Client: What is the starting design, and how does it sit?

The target, a DUF1573 domain-containing protein from Sporocytophaga, or possibly one domain of it: MKKVFFACILLCSVNLTQGQYKEEPAIILEISHMKWDQKVINLGKIKLNNPSTATFRFTNNGTSPLIVSDVKASCSCTVAEFTKEPVGPGKSGQVKAQYNASKLGSFSKTVTVYYNEEGGMETLTIEGEVVE

The starting nanobody: DVQLVESGGGSVQAGGSLRLSCAASGRTSSIKYVAWFRQAPGKEREFVVAIDVGEGLASYADSVKGRFTISVDNAKDTVYLQMNSLKPEDTAVYYCAAYVWNPRRRSFKTYWGLGTQVTVSS

Computed backbone of the complex, before any changes:
Amino acid sequence: MKKVFFACILLCSVNLTQGQYKEEPAIILEISHMKWDQKVINLGKIKLNNPSTATFRFTNNGTSPLIVSDVKASCSCTVAEFTKEPVGPGKSGQVKAQYNASKLGSFSKTVTVYYNEEGGMETLTIEGEVVE
Amino acid sequence: DVQLVESGGGSVQAGGSLRLSCAASGRTSSIKYVAWFRQAPGKEREFVVAIDVGEGLASYADSVKGRFTISVDNAKDTVYLQMNSLKPEDTAVYYCAAYVWNPRRRSFKTYWGLGTQVTVSS
């Protein structure tokens, strides 16, 4: 039964090699960290057919450049743009989302932001109410 | 399947200048961003500068801003780092890194060079 502990040691050794090769320098210490001022912006009451823009700001709390690779809106009624240059450590960038306001009533639309960390994806929400 | 070779390192007295090159080969058309990092003995690797190789927009670490300038020659697949007003604390191995878009993962893959030594003496 003591042979099971020997196998665990070997597995731990393999895991350390795998972790050192892949995780320690890139994931834990070198990952860019996207910190958002806010992830939900309420535009309040906006007039019909008057497109309105929310600006989402983020700061790079990491030690490597933060790069937004793509931004996708949940519908064609929303267009988004984003900071294209690399955002260095301690610097800030933004995502702007414009809603076309083509329908009366309450709305809630999302924008998905992809960036250069493993699993790097953030969901932003614009909301409000279209009125006459 | 991107290889990076740094060159242009060497020794210089404080106040001097050096120009580093990062020459890329392989699937270079997929490179979107290039960064320089440096690592001094006994210290962690630190960010120096990054550039969008298509747009030319760059972001510098505060410690080098105004002294270092990054530039791109897309015809030669080469990125340059002009280092002016060098200080002893700039002594380090300098590494370039290339960020290649991977559409399947919707993320960038990072490729590293082997580094070039820069030594600044008093």
């Amino acid at each position: 039964m003591k042979k099971v502990f020997f196998a665990c040691i070997l597995l731990c050794s393999v895991n350390l090699t795998q972790g050192q090769y892949k995780e320690e320098p890139a994931i834990i210490l070198e990952i860019s960290h996207m910190k958002w001022d806010q992830k939900v912006i309420n535009l309040g009451k906006i007039k019909l057919n008057n497109p309105s823009t929310a600006t989402f700001r983020f700061t790079n709390n990491g030690t490597s450049p933060l790069i937004v690779s793509d931004v996708k809106a949940s519908c064609s009624c929303t267009v988004a743009e984003f900071t294209k240059e690399p955002v260095g450590p301690g610097k800030s960038g933004q995502v702007k989302a414009q809603y076309n306001a083509s329908k009366l009533g309450s709305f809630s639309k999302t924008v998905t932001v992809y960036y250069n960390e493993e699993g790097g994806m953030e969901t932003l929400t614009i909301e409000g109410e279209v009125v006459e | 399947d991107v290889q990076l070779v740094e060159s242009g390192g060497g020794s210089v007295q404080a106040g001097g200048s050096l120009r580093l090159s990062c020459a890329a080969s392989g699937r270079t058309s997929s490179i979107k961003y290039v960064a320089w990092f440096r690592q001094a003995p006994g210290k962690e690797r630190e960010f120096v500068v990054a550039i969008d190789v298509g747009e030319g927009l760059a972001s510098y670490a505060d410690s080098v801003k105004g002294r270092f300038t990054i530039s791109v020659d897309n015809a030669k697949d080469t990125v340059y780092l002009q280092m002016n007003s060098l200080k002893p604390e700039d002594t380090a191995v300098y590494y370039c890194a290339a960020y290649v878009w991977n559409p399947r993962r919707r993320s960038f893959k990072t490729y590293w060079g082997l580094g070039t030594q820069v030594t600044v003496s008093s």

Consultant: Numbering runs sequentially along each chain, with no antibody scheme. Every structure and outcome here is computed, and none rests on a binding measurement.

The binder's framework residues F37 and F47, with A50 of CDR2, gather around target P65. Its Y33 in CDR1 and Y99 and F108 in CDR3 meet target I67. Toward the edges, binder W101 touches target S69, binder R106 lies against target Y114 near the like-charged K72, and binder D62 forms a salt bridge with target K91.

Client: What does the replacement I31K do in the binder's CDR1?

Consultant: Predicted affinity rises sharply. Isoleucine has no steady contact, whereas lysine lies against target S69 and hydrogen-bonds to its backbone. Binder W101 also gains target Y114, and F108 gains target Y115, while binder Y33 loses target P86 and S59 loses its hydrogen bond to target G88. The benefit may come from this wider resettling as well as the new bond. This candidate becomes the baseline.

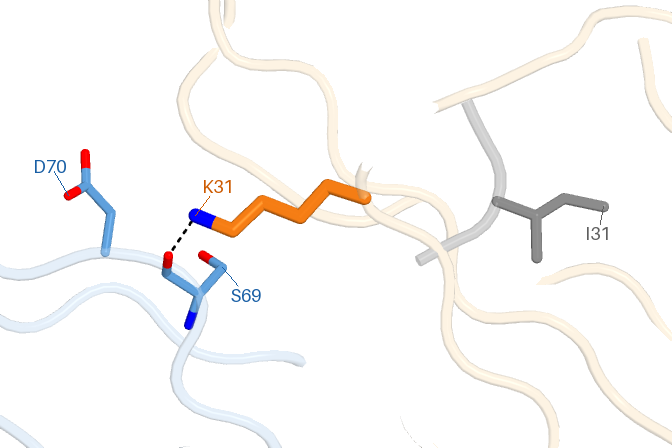
I31K beside target S69 and D70, with the old side chain gray, the new one orange and target residues blue. Each close-up shows one of several predicted models, with close polar atoms joined by dashes; some don't hold up in repeat predictions, and the text doesn't count them.

Client: And F108E, in CDR3?

Consultant: It underperforms badly in silico. Phenylalanine covers target I67, S69, Y115 and N116; glutamate keeps only N116, and the pose shifts. A carboxylate is probably a poor substitute for a ring over this uncharged patch.

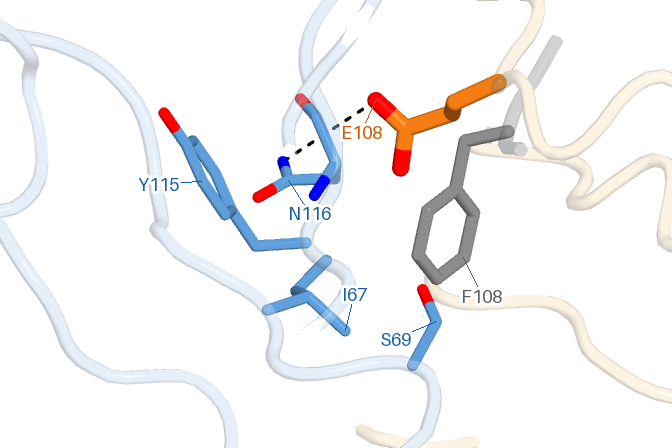
F108E with target I67, S69, Y115 and N116.

Client: How does R106F fare in the same loop?

Consultant: Predicted affinity is about level, so the baseline stays. Both side chains rest on target Y114. Trading the positive charge for an aromatic ring evidently brings no net benefit.

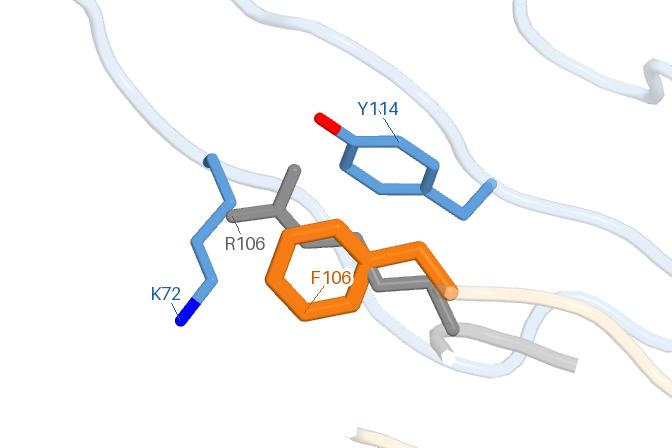
R106F with target K72 and Y114.

Client: What about Y33R, in CDR1?

Consultant: Predicted affinity falls steeply. Tyrosine lies on target I67, but with arginine the complex has no reliable pose. I infer that a flexible, charged side chain is ill suited to covering that hydrophobic residue.

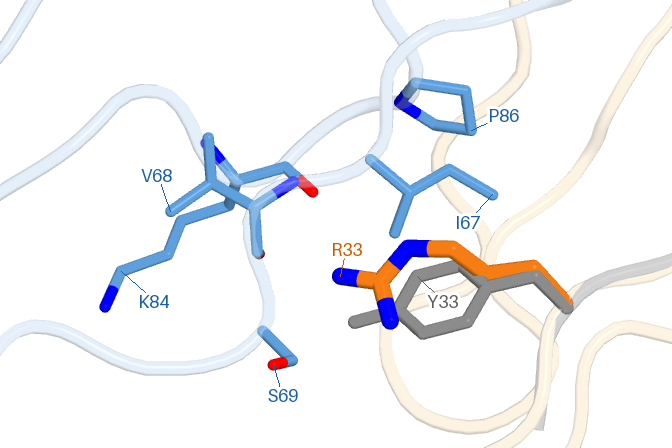
Y33R laid onto the earlier pose, with target I67, V68, S69, K84 and P86.

Client: What happens with Y99M, in CDR3?

Consultant: This candidate underperforms in silico. Methionine touches target P65 and I67 just as tyrosine does, so the contacts alone do not explain it. A rigid, flat ring may fit them more snugly.

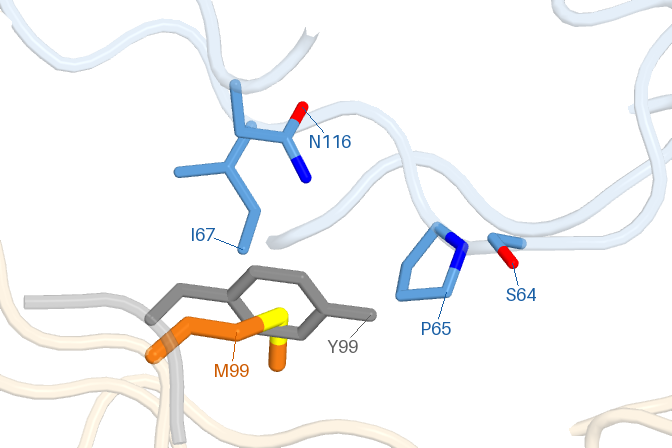
Y99M with target S64, P65, I67 and N116.

Client: And Y99K?

Consultant: There is a large fall in predicted affinity. Tyrosine's seat on target P65 and I67 gives way to an uncertain binding pose. Lysine would bring a charge against nonpolar side chains, which is probably costly.

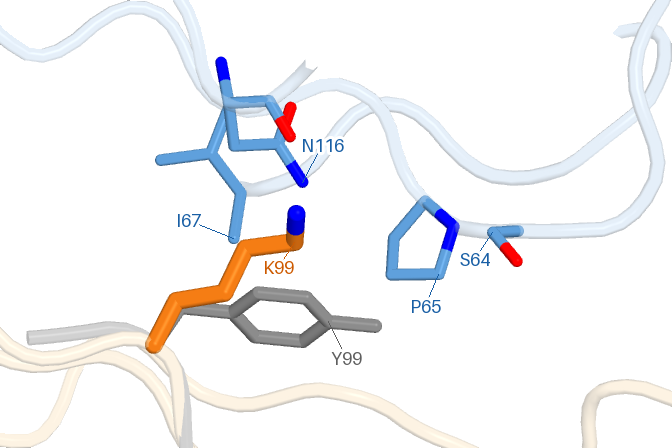
Y99K laid onto the earlier pose, with target S64, P65, I67 and N116.

Client: What does R106L give?

Consultant: It outperforms the baseline in silico and takes its place, joining I31K. Arginine contacts target Y114, while leucine reaches both Y114 and K72. Its compact, branched shape may suit the ring and the lysine's hydrocarbon stem. Losing the charge is unlikely to be the whole reason, since phenylalanine brings no gain.

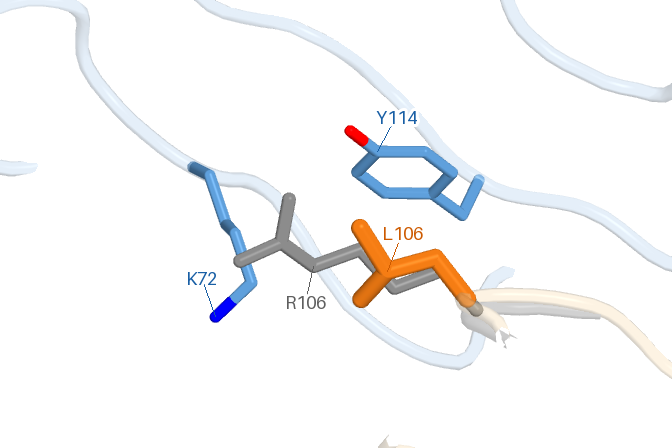
R106L with target K72 and Y114.

Client: How about A35L, in CDR1?

Consultant: Predicted affinity drops heavily. Alanine only grazes target P65, and leucine makes firm contact. However, binder A50 and Y99 lose P65, and binder F47 loses target G88. The extra bulk seems to wedge its neighbors away from the target.

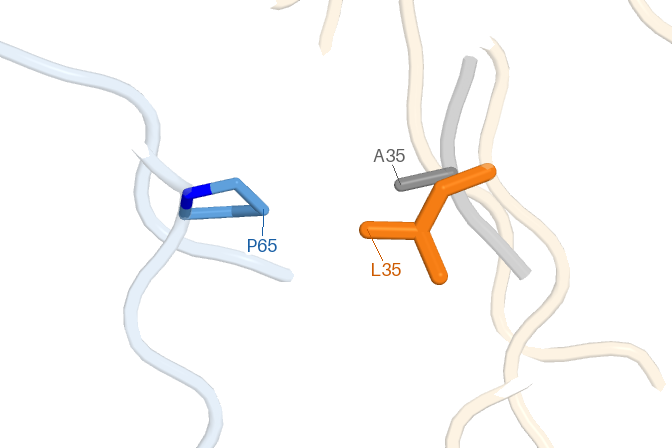
A35L with target P65.

Client: And Y99A?

Consultant: In silico, it underperforms by a wide margin. Tyrosine now spans target P65, I67 and N116, and with alanine no dependable pose emerges. A methyl group presumably leaves too much of that space empty.

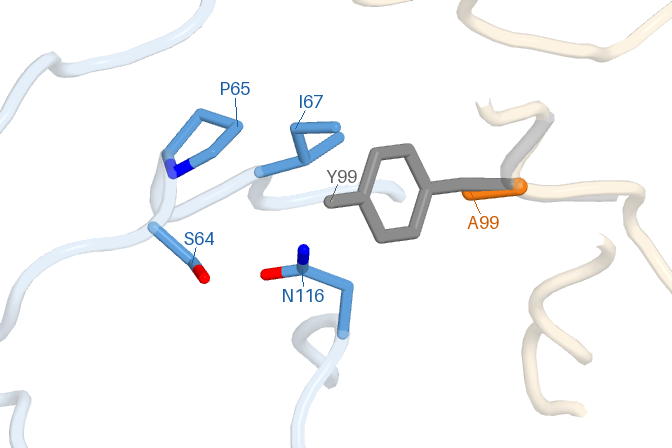
Y99A laid onto the earlier pose, with target S64, P65, I67 and N116.

Client: What comes of Y33L?

Consultant: Predicted affinity falls a long way. Leucine keeps tyrosine's contact with target I67 and adds P65 and P86. Binder D52 also moves against I67, while binder Y99 loses it. The extra contacts may reflect a poorer arrangement, with an aromatic ring on I67 exchanged for an acid.

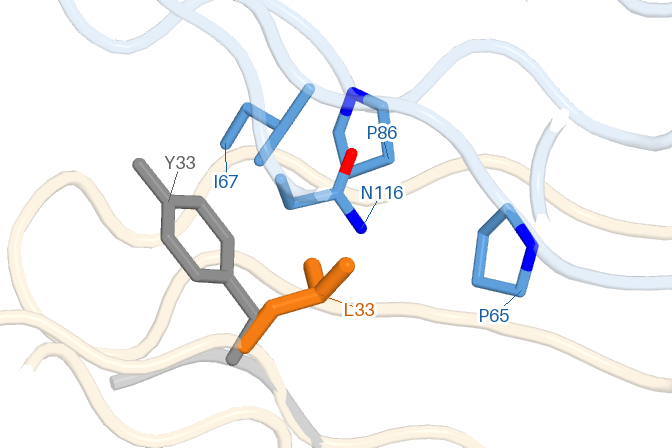
Y33L with target P65, I67, P86 and N116, the old binder laid onto the new pose.

Client: How does L106D compare?

Consultant: It underperforms in silico. Leucine rests on target K72 and Y114, but aspartate merely brushes Y114 and makes no salt bridge with K72. Binder W101 loses Y114 too, although binder Y33 regains target P86. A short acid probably covers the ring poorly.

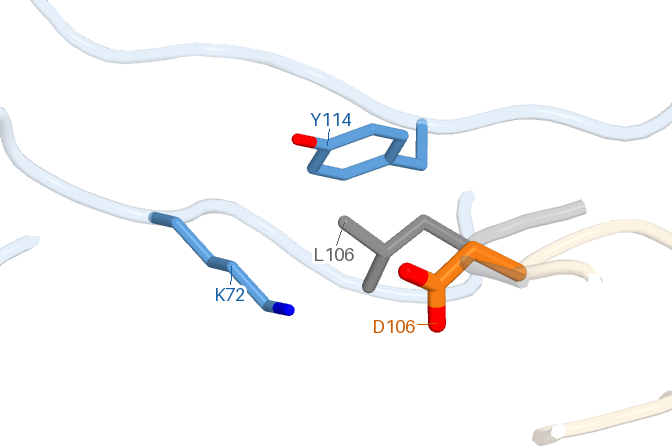
L106D with target K72 and Y114.

Client: And L106G?

Consultant: Predicted affinity falls. Glycine holds neither of leucine's partners, and binder W101 and F108 let go of target Y114 and Y115 respectively, though binder Y33 picks up target P86. A side chain here may help seat the rest of CDR3.

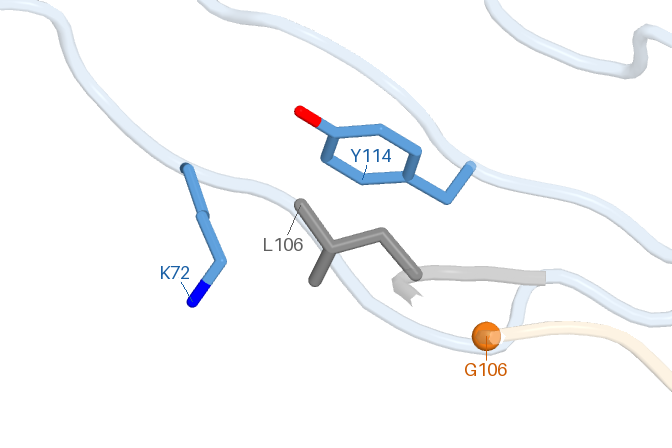
L106G with target K72 and Y114.

Client: What is the effect of F108Y?

Consultant: The candidate underperforms severely in silico. Tyrosine retains target I67, S69 and N116 but loses Y115. Binder W101 loses target Y114, while binder Y33 gains target P86. The only addition is a hydroxyl, so I suspect the site lacks room or a bonding partner for it.

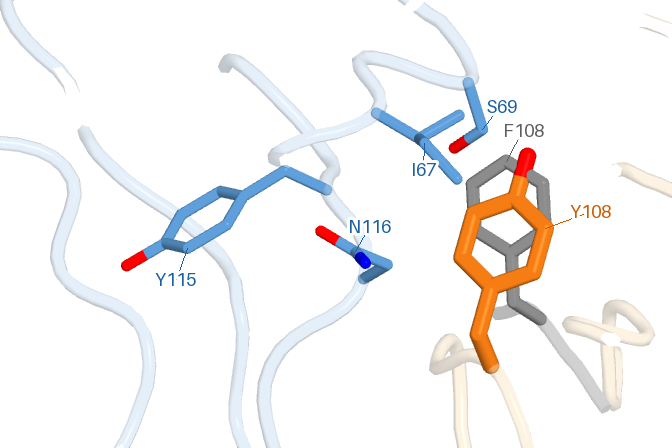
F108Y with target I67, S69, Y115 and N116.

Client: And F108L?

Consultant: Predicted affinity falls. Leucine keeps target I67, S69 and N116 but apparently cannot reach Y115 as phenylalanine does. A new salt bridge between binder R45 and target E30 does not make up the difference.

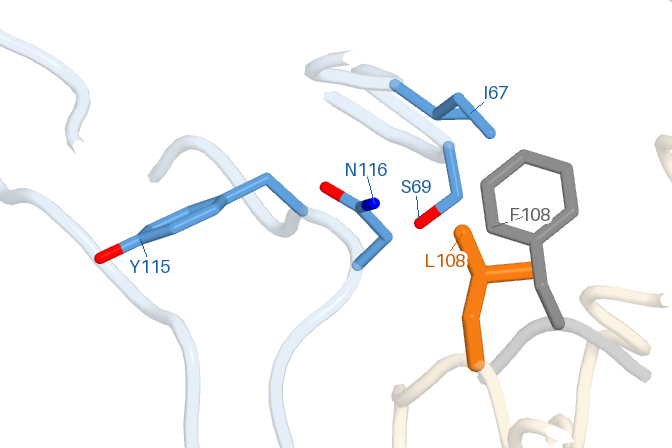
F108L with target I67, S69, Y115 and N116.

Client: What does Y33W do?

Consultant: Predicted affinity rises, and the replacement joins I31K/R106L in the baseline. Tryptophan keeps tyrosine's contact with target I67 and extends to S69, plausibly thanks to its broader ring system. Binder K31 loses its hydrogen bond to the S69 backbone, so that bond appears dispensable here.

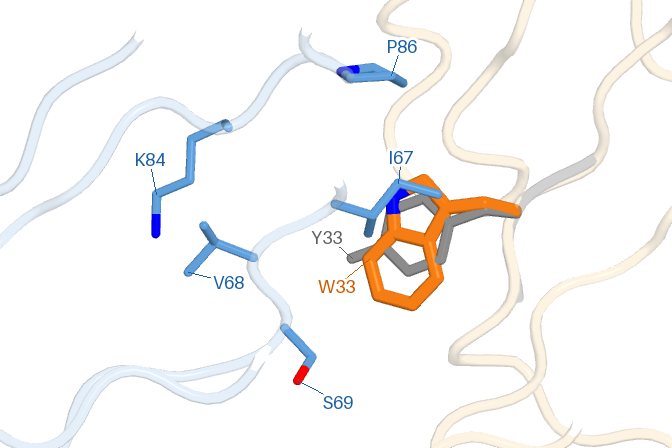
Y33W with target I67, V68, S69, K84 and P86, the old binder laid onto the new pose.

Client: How does F108L fare with W33 in place?

Consultant: It again underperforms in silico. Leucine holds target I67, S69 and N116 and gives up Y115, as before. Binder K31 recovers its bond to target S69 and binder W101 touches target D70, but these seem not to compensate.

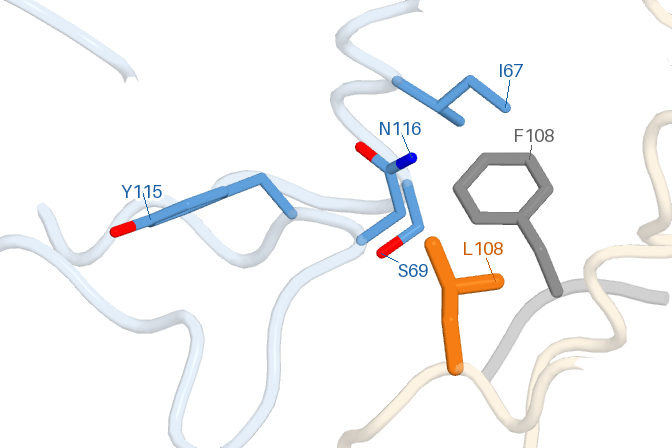
F108L in the W33 binder, with target I67, S69, Y115 and N116.

Client: What about D52E, in CDR2?

Consultant: Predicted affinity is essentially unchanged, and D52 stays. Either acid only skims target P86, so the added length seems to find nothing useful. Binder K31's hydrogen bond to target S69 returns without evident benefit.

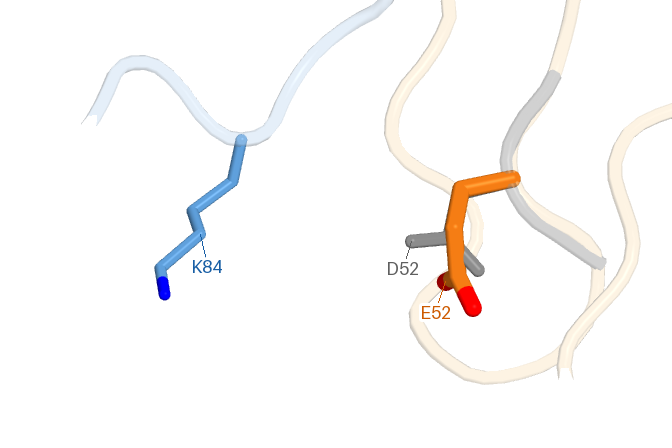
D52E with target K84.

Client: And L106H?

Consultant: It ties with the baseline in silico, so leucine stays. In this background leucine touches only target Y114, and histidine does the same. That suggests the position tolerates some polarity, provided the side chain still covers the ring.

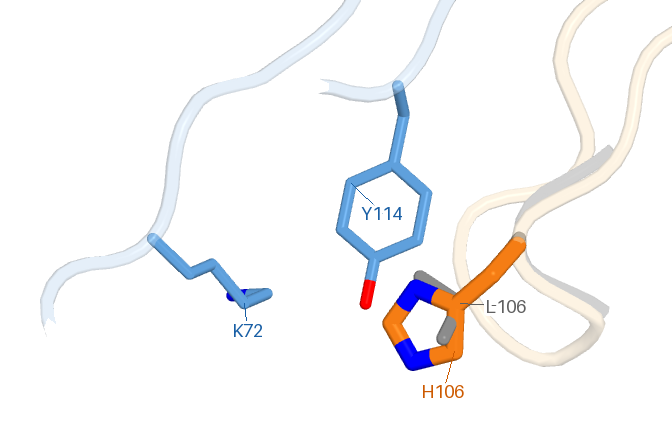
L106H with target K72 and Y114.

Client: Which design is best overall?

Consultant: The one carrying I31K/Y33W/R106L. Its predicted affinity is far above that of the start, and its interface is modelled with confidence.

Its sequence: DVQLVESGGGSVQAGGSLRLSCAASGRTSSKKWVAWFRQAPGKEREFVVAIDVGEGLASYADSVKGRFTISVDNAKDTVYLQMNSLKPEDTAVYYCAAYVWNPRRLSFKTYWGLGTQVTVSS

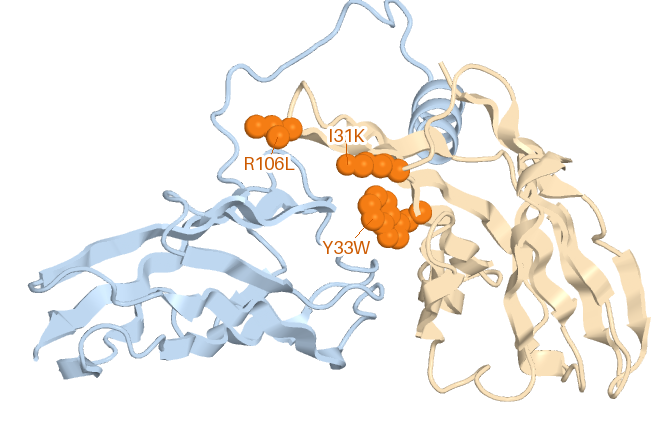
The whole final complex, with the target pale blue, the binder pale orange and side chains that differ from the start as orange spheres.

Client: So what does this target want from a binder?

Consultant: The predictions favor aromatic cover over target P65, I67 and S69. On the binder, that means tryptophan ahead of tyrosine at 33, tyrosine at 99, and phenylalanine at 108, where it also reaches target Y115. They favor lysine over isoleucine at 31, and a medium-sized side chain such as leucine or histidine at 106, against target Y114.

Binder F37, F47 and A50 enclose target P65, W101 bridges target S69 and Y114, and D62 pairs with target K91. None of these is varied, so their preferences remain open.

The predictions argue against charged or aliphatic replacements at binder positions 33, 99 and 108, a hydroxyl on the ring at 108, aspartate or glycine at 106, and leucine's bulk at 35. A new contact can be a poor bargain when it displaces the neighbors already holding the target.